# Minibinder mutations against an HTH gntR-type domain-containing protein

Target, an HTH gntR-type domain-containing protein: MSSNLQQQAFQAIRKQIIYAEIEPGSKISEKALEDALHIGRTPIREALIQLRNQELVYTVPQSGTYVSKIDIETASHASFSRKLLEKAVLVECSARMTEKAGQVLENVIEDTRIAAENRDLRKFFHLDNVFHKTCFDIAGKAEVWEWLESFSTHLDRFRWLRLNVSELRWERIIEEHEQLLQAIMKQKLNEVSFLSSMHLHMIIEEQDKIIQTFPDFFTQGSKIQ

Starting minibinder, 63 residues: SNILKKSESELSDDDRAEIAAQIGRAADAGELDEFMAQLPPDAADFFGDFIDDNIAFLDDYLQ

Modelled complex:
Amino acid sequence: MSSNLQQQAFQAIRKQIIYAEIEPGSKISEKALEDALHIGRTPIREALIQLRNQELVYTVPQSGTYVSKIDIETASHASFSRKLLEKAVLVECSARMTEKAGQVLENVIEDTRIAAENRDLRKFFHLDNVFHKTCFDIAGKAEVWEWLESFSTHLDRFRWLRLNVSELRWERIIEEHEQLLQAIMKQKLNEVSFLSSMHLHMIIEEQDKIIQTFPDFFTQGSKIQ
Amino acid sequence: SNILKKSESELSDDDRAEIAAQIGRAADAGELDEFMAQLPPDAADFFGDFIDDNIAFLDDYLQ
Repeated sequence: MSSNLQQQAFQAIRKQIIYAEIEPGSKISEKALEDALHIGRTPIREALIQLRNQELVYTVPQSGTYVSKIDIETASHASFSRKLLEKAVLVECSARMTEKAGQVLENVIEDTRIAAENRDLRKFFHLDNVFHKTCFDIAGKAEVWEWLESFSTHLDRFRWLRLNVSELRWERIIEEHEQLLQAIMKQKLNEVSFLSSMHLHMIIEEQDKIIQTFPDFFTQGSKIQ
Repeated sequence: SNILKKSESELSDDDRAEIAAQIGRAADAGELDEFMAQLPPDAADFFGDFIDDNIAFLDDYLQ
């Protein structure tokens, strides 16, 4: 019972952290979370302990609980892992492709385009993730996607901020998904591999612009590799 | 196209994505060496490391 409410609170607070609704480095109000989520103090405190164990929040004695800054090194590890796994998954997705599965991916891309036209950041980010998740599902690797997501919070925080950098086009993501789907459908395996690698390399190319836009949001350290 | 004549420092992120797609298509068609010969030396060097990684992956995966 409390573990169910704890998990709801954990996921909701983690989502607020990803979307920078509670900004990196800012103070968390337990009372505000209780009120906003309609969840009691004990599950909220247990969720914050879970977030602290994942280093997404930290406690300063006699001051309070704060959202951790985005850890570039952790995001780099997640990016490295995703690049290697997703290349293999997309090749398998191509091998298992059906007309019905292709239509599902086409619909996701169309919905993503509509979200971009509406400048709906949350929906765009969600549908970007749904495209990749659906490829993992088609490849029979749904559990591998869950593993990736479990350690990708800092990478996801970085990817969210990309959508808030005016110099970085949302439409580039849609165009790359369209190219990927076409190559997958035609079973052009070299094209699938190269497009996957370049698509996931995008964050490495763009990270300086993102960091320059939000200089106070990041820990000091290395770049995503 | 004009993007195939750009030096590595002149390539935008969009240019790099398009060249990567063309590299993949050239590799699928068995025309990779001819395609790479079109690129300026510094652009060819940049994509060469990328190509080596992807070819090694596919050779292992498709055995």

The site on the target is mostly helical. It combines nonpolar side chains (Ala88, Val91, Leu189, Phe194, Leu195, Met198, Met202) with polar ones such as Asn190, Ser193 and Ser197. Its charged residues include Lys87, Arg169, Arg172, Glu92, Glu191 and Glu205.

Every structure and binding outcome here is computed, and none is measured. Each mutant is built on and compared with the reference, the best design up to that point. The first reference is the starting design, which the models cannot place reliably on the target.

## D13N

D13N is predicted to improve binding and becomes the reference. The binder now takes a defined position, with Asn13 in helix 1 resting against the target's Arg172 and Met202. Asparagine keeps the size of aspartate without its negative charge, which may help so close to the target's Glu205 and Glu206.

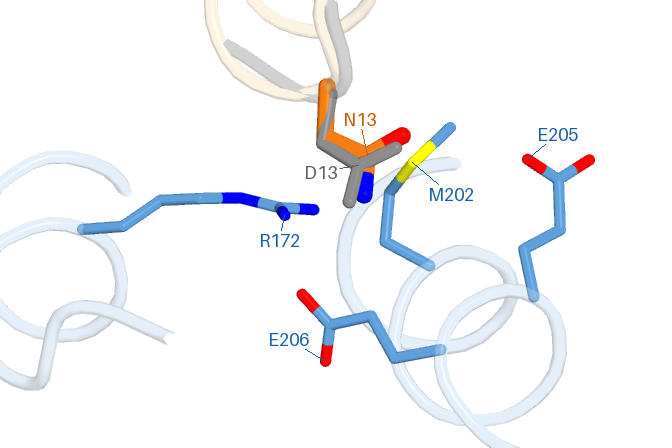
D13N with Arg172, Met202, Glu205 and Glu206, showing the old side chain in gray, the new one in orange and target residues in blue. In every panel, a dashed line is a polar contact in that particular model; a bond that most other predictions lack is treated as absent in the text.

## F50L

If we introduce F50L, we can expect roughly steady binding, and the reference stays. Phe50 in helix 3 lies against the target's Met198 and His201, whereas leucine only grazes Phe194 and Met198. Binder Asn13, Arg16 and Glu18 also lose their links to Met202, Glu205 and Gln179, respectively. The contacts do not explain why these losses cost so little.

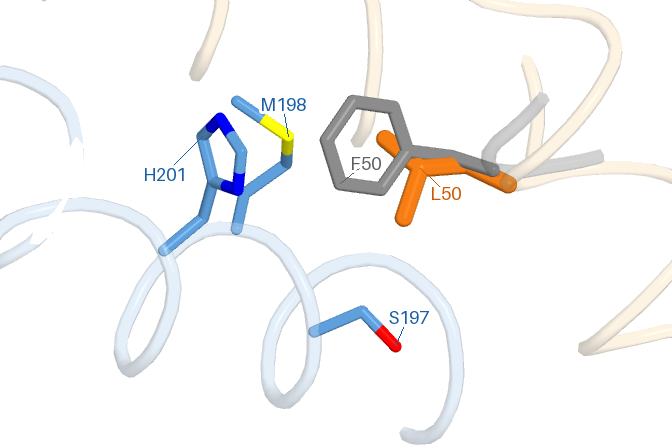
F50L with target residues Ser197, Met198 and His201.

## L58W

Versus the reference, L58W is predicted to be the weaker binder. Leu58 in helix 3 fits against the target's Leu189, Asn190 and Ser193, but with tryptophan there the binder has no reliable placement. The large, rigid ring probably cannot fit where leucine does.

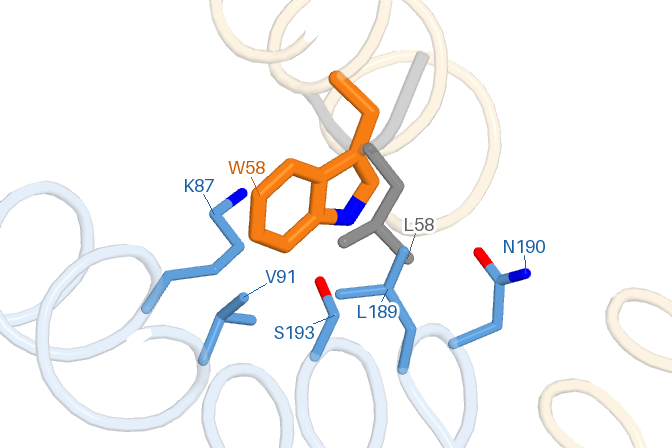
L58W with target residues Lys87, Val91, Leu189, Asn190 and Ser193.

## G48A

Carrying G48A, the modelled complex appears more stable, and this mutant becomes the reference. Neither glycine nor alanine at this helix 3 position keeps a consistent contact with the target. Alanine favors helix formation more than glycine does, so the gain may come from a steadier binder fold.

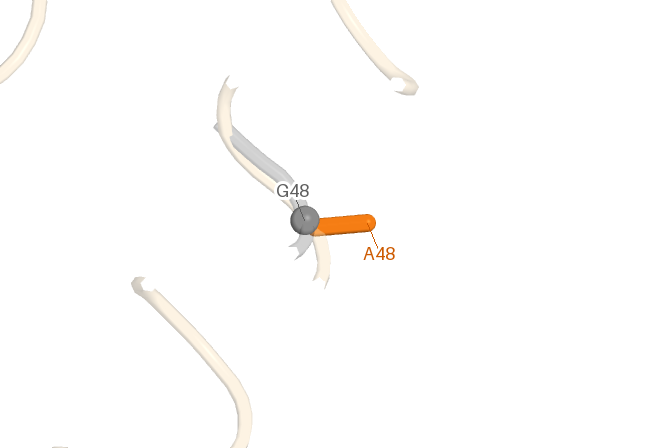
G48A, with no target residue close enough to be drawn.

## F47W

Predicted binding is impaired in the F47W mutant. Both aromatic side chains touch the target's Met198 from helix 3. Elsewhere, binder Asn54 loses its packing with Ser193, while Asn13 gains contact with Glu205. The larger ring may shift the helix, though these contacts give no clear cause.

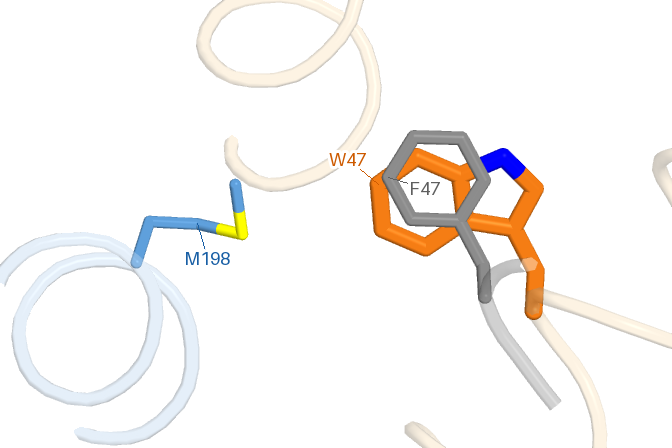
F47W with target residue Met198.

## F47A

In models of the complex, F47A binds far less favorably than the reference. Alanine removes the ring that meets the target's Met198, and the binder no longer docks convincingly. Together with F47W, this suggests that phenylalanine's size suits the position, perhaps supporting the binder's fold as well as the interface.

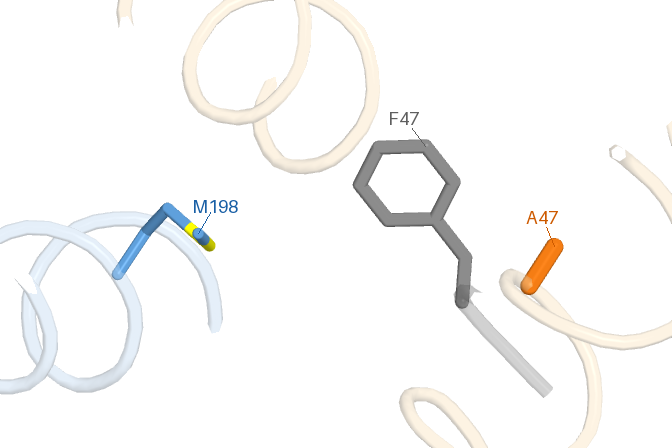
F47A with target residue Met198.

## D28K

D28K is predicted to weaken binding greatly. Asp28 in helix 1 sits against the target's Lys188 and Asn190, hydrogen bonding to Asn190 and to the backbone at Asn190 and Glu191. The lysine mutant finds no dependable position.

Lysine might seem a better neighbor for the negative Glu191, but its side chain cannot accept hydrogen bonds from backbone NH groups as a carboxylate can. Those bonds likely outweigh the repulsion between the acids.

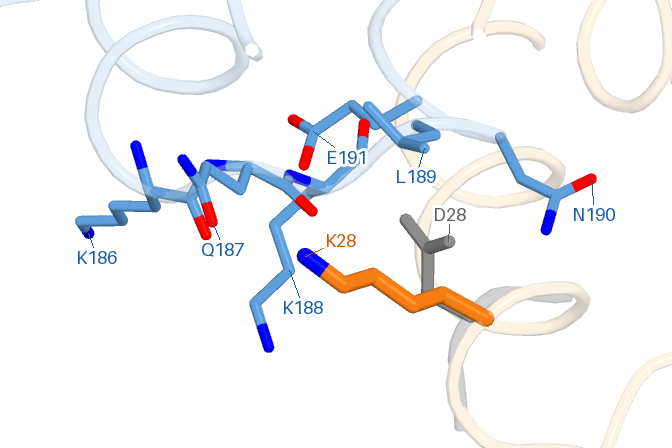
D28K laid onto the reference's pose, with target residues Lys186 through Glu191.

## I23A

With I23A, we can expect much tighter binding, and it becomes the reference. Alanine in helix 1 keeps isoleucine's contact with the target's Phe194. In helix 3, Ile55 now reaches Phe194 too and Leu58 reaches Val91, while Asn54 and Leu58 stop packing against Ser193. Binder Asp14 also loses an unfavorable approach to Glu175.

The smaller side chain plausibly lets both helices settle around the Phe194 ring.

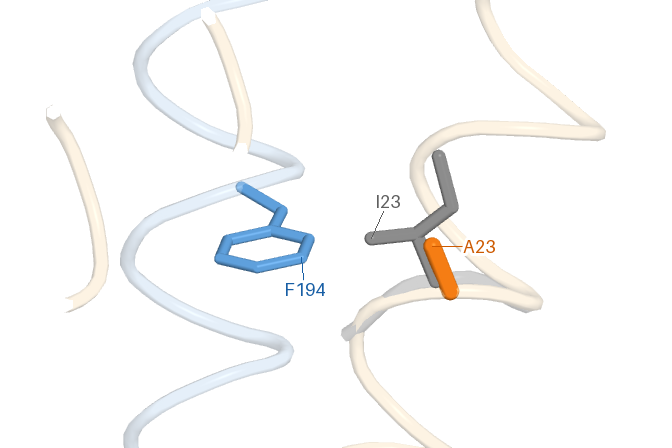
I23A with target residue Phe194.

## I51V

Against the reference, I51V is predicted to be the stronger binder, and it takes over as the reference. Valine, one carbon smaller, preserves this helix 3 contact with the target's Phe194. Binder Glu18 loses its hydrogen bond to Gln179, and Ala21 its packing with Leu195. No new contact accounts for the gain, although less crowding around Phe194 is again possible.

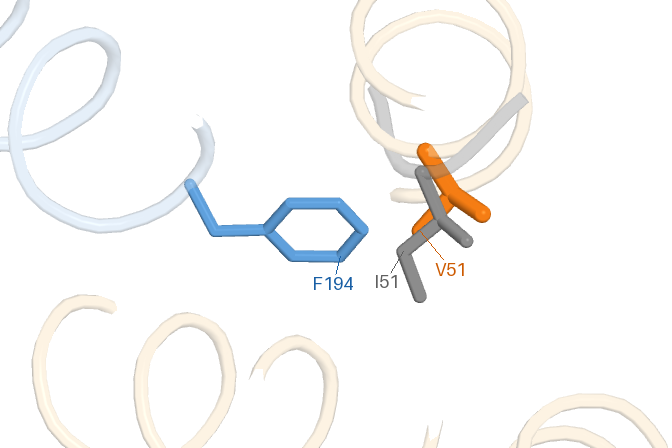
I51V with target residue Phe194.

## Y61Q

With Y61Q, the modelled complex appears less stable than the reference. Tyr61 in helix 3 covers the target's Ala88 and Val91 and hydrogen bonds to Glu92. Glutamine still touches both nonpolar residues but bonds to the Ala88 backbone instead. That seems a poor trade for a broad ring whose hydroxyl reaches the acid.

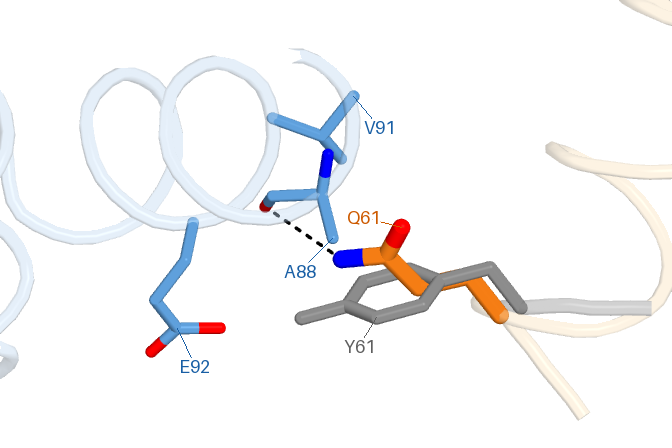
Y61Q with target residues Ala88, Val91 and Glu92.

## G24A

Computed binding is severely impaired in the G24A mutant. Gly24 in helix 1 just brushes the target's Asn190, Glu191 and Phe194, while alanine presses on the latter two. Farther along the helix, Asn13 leaves Met202, and the salt bridges from Asp14 to Arg172 and Arg16 to Glu205 break. Even a methyl group may be enough to lever the helix out of place.

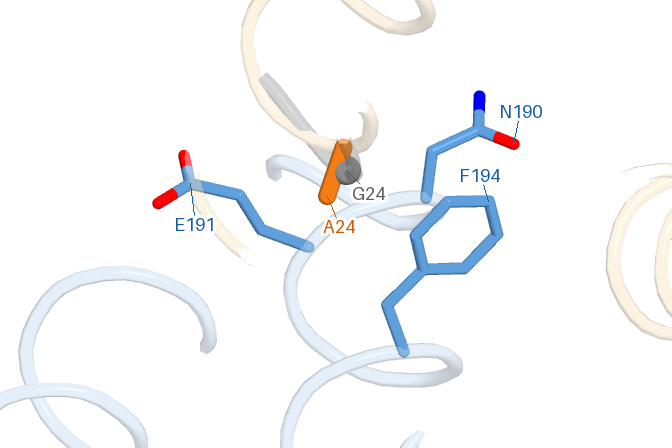
G24A with target residues Asn190, Glu191 and Phe194.

## L58Q

In the predicted complex, L58Q binds much less favorably than the reference. Leu58 nestles against the target's Val91, Leu189 and Asn190, while glutamine only skims these and Ser193. Binder Ala21 regains contact with Leu195, which does not compensate. Taken with L58W, this suggests that the spot needs a side chain both nonpolar and moderate in size.

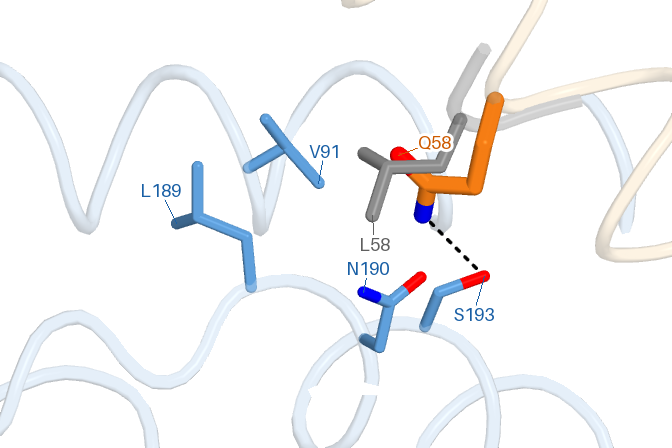
L58Q with target residues Val91, Leu189, Asn190 and Ser193.

## A27M

A27M is predicted to weaken binding sharply. Ala27 in helix 1 touches the target's Asn190, but methionine lies against Glu191 and Phe194 instead. Binder Ile55 loses Phe194, Leu58 loses Val91 and Asn13 loses Met202. Asn54 and Leu58 return to Ser193, and Arg16 packs against Glu205.

This undoes much of the rearrangement seen with I23A, suggesting that added bulk displaces the binder.

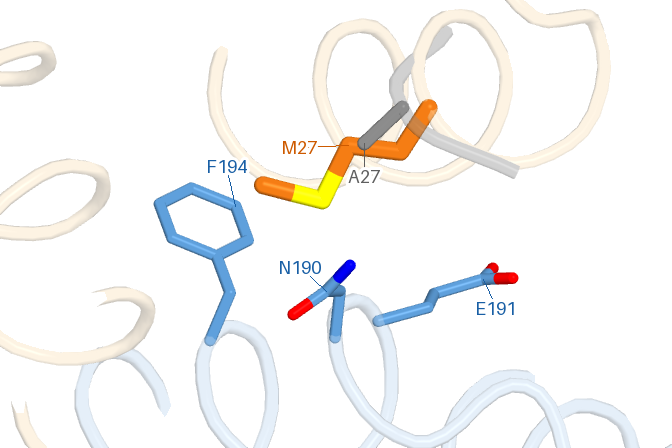
A27M with target residues Asn190, Glu191 and Phe194, the reference binder laid onto the mutant's pose.

## A20V

If we introduce A20V, predicted binding holds about steady, so the reference stays. Ala20 in helix 1 touches the target's Met198, and valine reaches Phe194 as well. Binder Asp28 also gains a hydrogen bond to the Leu189 backbone. There seems to be room for valine here, but the extra contacts bring no clear benefit.

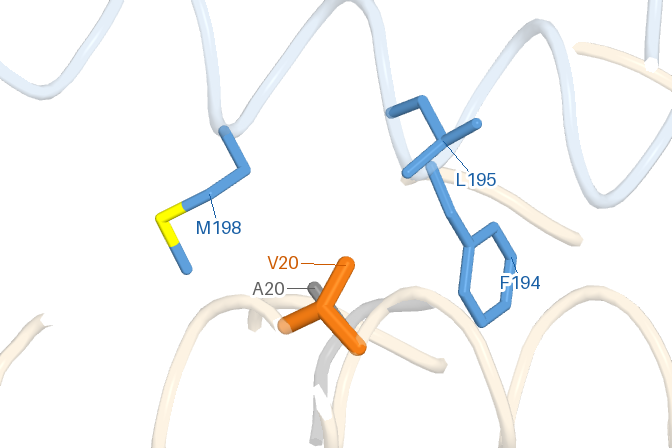
A20V with target residues Phe194, Leu195 and Met198.

## G24Y

Versus the reference, G24Y is expected to be by far the weaker binder. Glycine lies close to the target's Asn190, Glu191 and Phe194, and with tyrosine in its place the models give no trustworthy arrangement. As with G24A, the likely cause is a lack of room for a side chain.

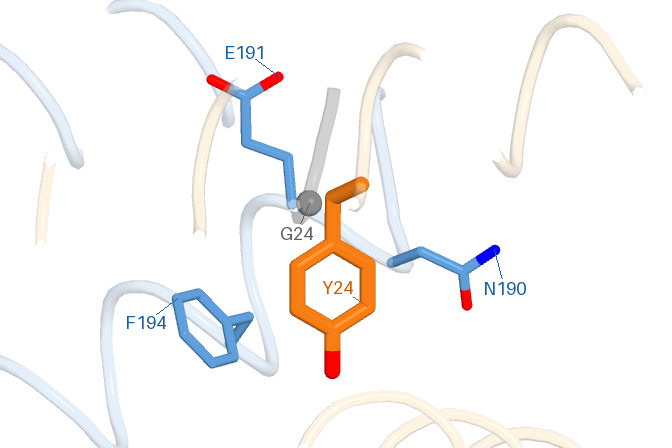
G24Y with target residues Asn190, Glu191 and Phe194.

## A21F

Carrying A21F, the computed complex appears less stable than the reference. Ala21 in helix 1 lightly touches the target's Gln179, Glu191 and Leu195, while phenylalanine makes fuller contact with Gln179 and Leu195. The added packing does not explain the decline, though a large ring may fit poorly on this partly polar surface.

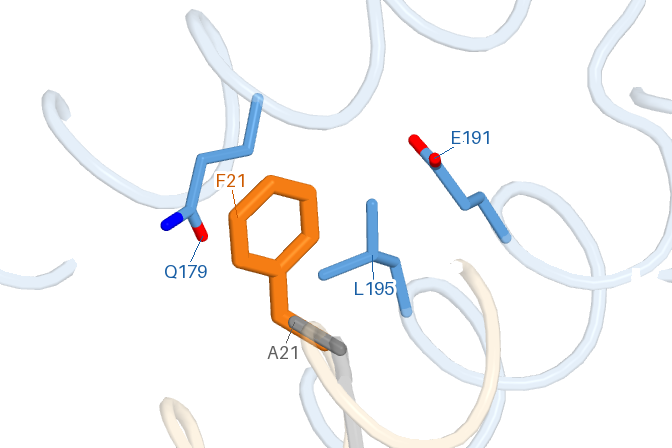
A21F with target residues Gln179, Glu191 and Leu195.

## A27T

Predicted binding is strongly impaired in the A27T mutant. Threonine keeps alanine's contact with the target's Asn190, and binder Asn13 loses Met202, a small change for so large a drop. Alongside A27M, it suggests that space is tight here. Threonine's branched side chain also suits a helix less well.

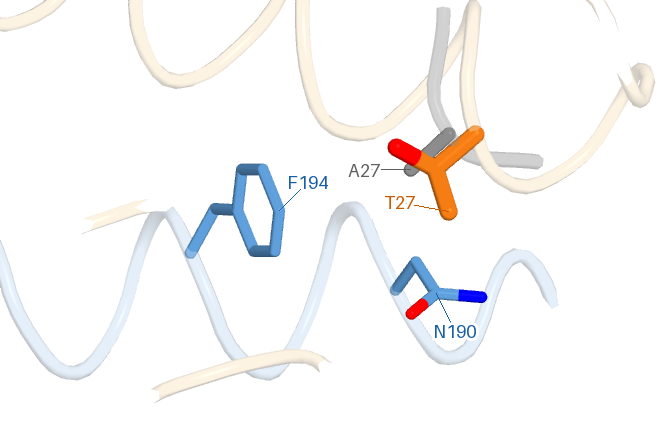
A27T with target residues Asn190 and Phe194.

## R25L

In models of the complex, R25L binds far less favorably than the reference. Arg25 in helix 1 lies along the target's Glu191 and forms a salt bridge with it. Leucine, shorter and uncharged, hardly reaches that residue. The loss probably leaves Glu191 without its countercharge, close to the binder's own negative Asp28.

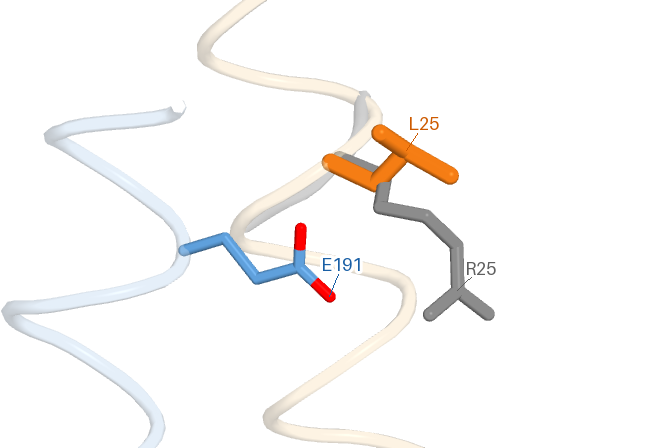
R25L with target residue Glu191.

## The resulting design

The best design carries D13N, I23A, G48A and I51V. Its predicted binding is far better than that of the starting design, and its interface is modelled with confidence.

Final sequence: SNILKKSESELSNDDRAEIAAQAGRAADAGELDEFMAQLPPDAADFFADFVDDNIAFLDDYLQ

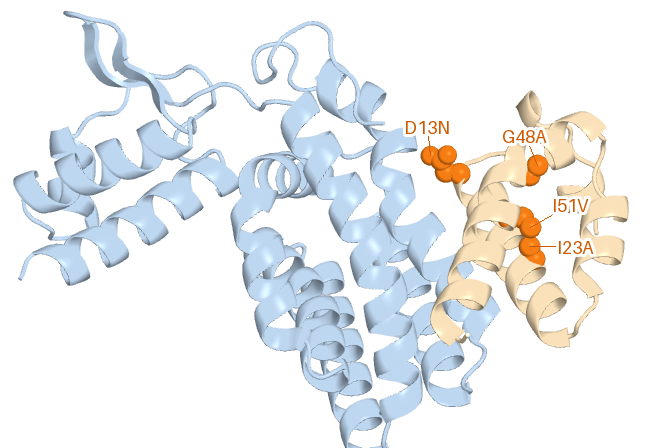
The whole final complex, with the target in pale blue, the binder in pale orange and side chains that differ from the start as orange spheres.

## What this target wants from a binder

The predictions favor nonpolar packing around the target's Phe194, supplied by binder Ala23, Phe50, Val51 and Ile55. At 23 and 51, alanine and valine do better than isoleucine. Helix 1 appears to need a close approach, with glycine at 24 and alanine at 21 and 27, and every larger replacement tried there does worse. Position 20 tolerates valine.

Along helix 3, the models prefer leucine at 58 against the target's Val91 and Leu189, and tyrosine at 61 to cover Ala88 and bond to Glu92. They favor phenylalanine at 47, although it has no steady target contact in the final model, and alanine at 48, probably for helix stability. Position 50 accepts leucine.

Among polar residues, the predictions favor Asp28 for hydrogen bonds at the target's Asn190 and Glu191, Arg25 to pair with Glu191, and neutral asparagine at 13. The final model also has salt bridges from binder Asp14 to Arg169 and Arg172 and from Arg16 to Glu205, plus hydrogen bonds from Asn54 to Lys87, Ser193 and Ser197. These positions remain untested by mutation.

On these predictions, the changes to avoid are extra bulk at 21, 24 and 27, a much larger or smaller residue at 47, a bulky or polar one at 58, loss of the tyrosine at 61, charge reversal at 28 and loss of the positive charge at 25.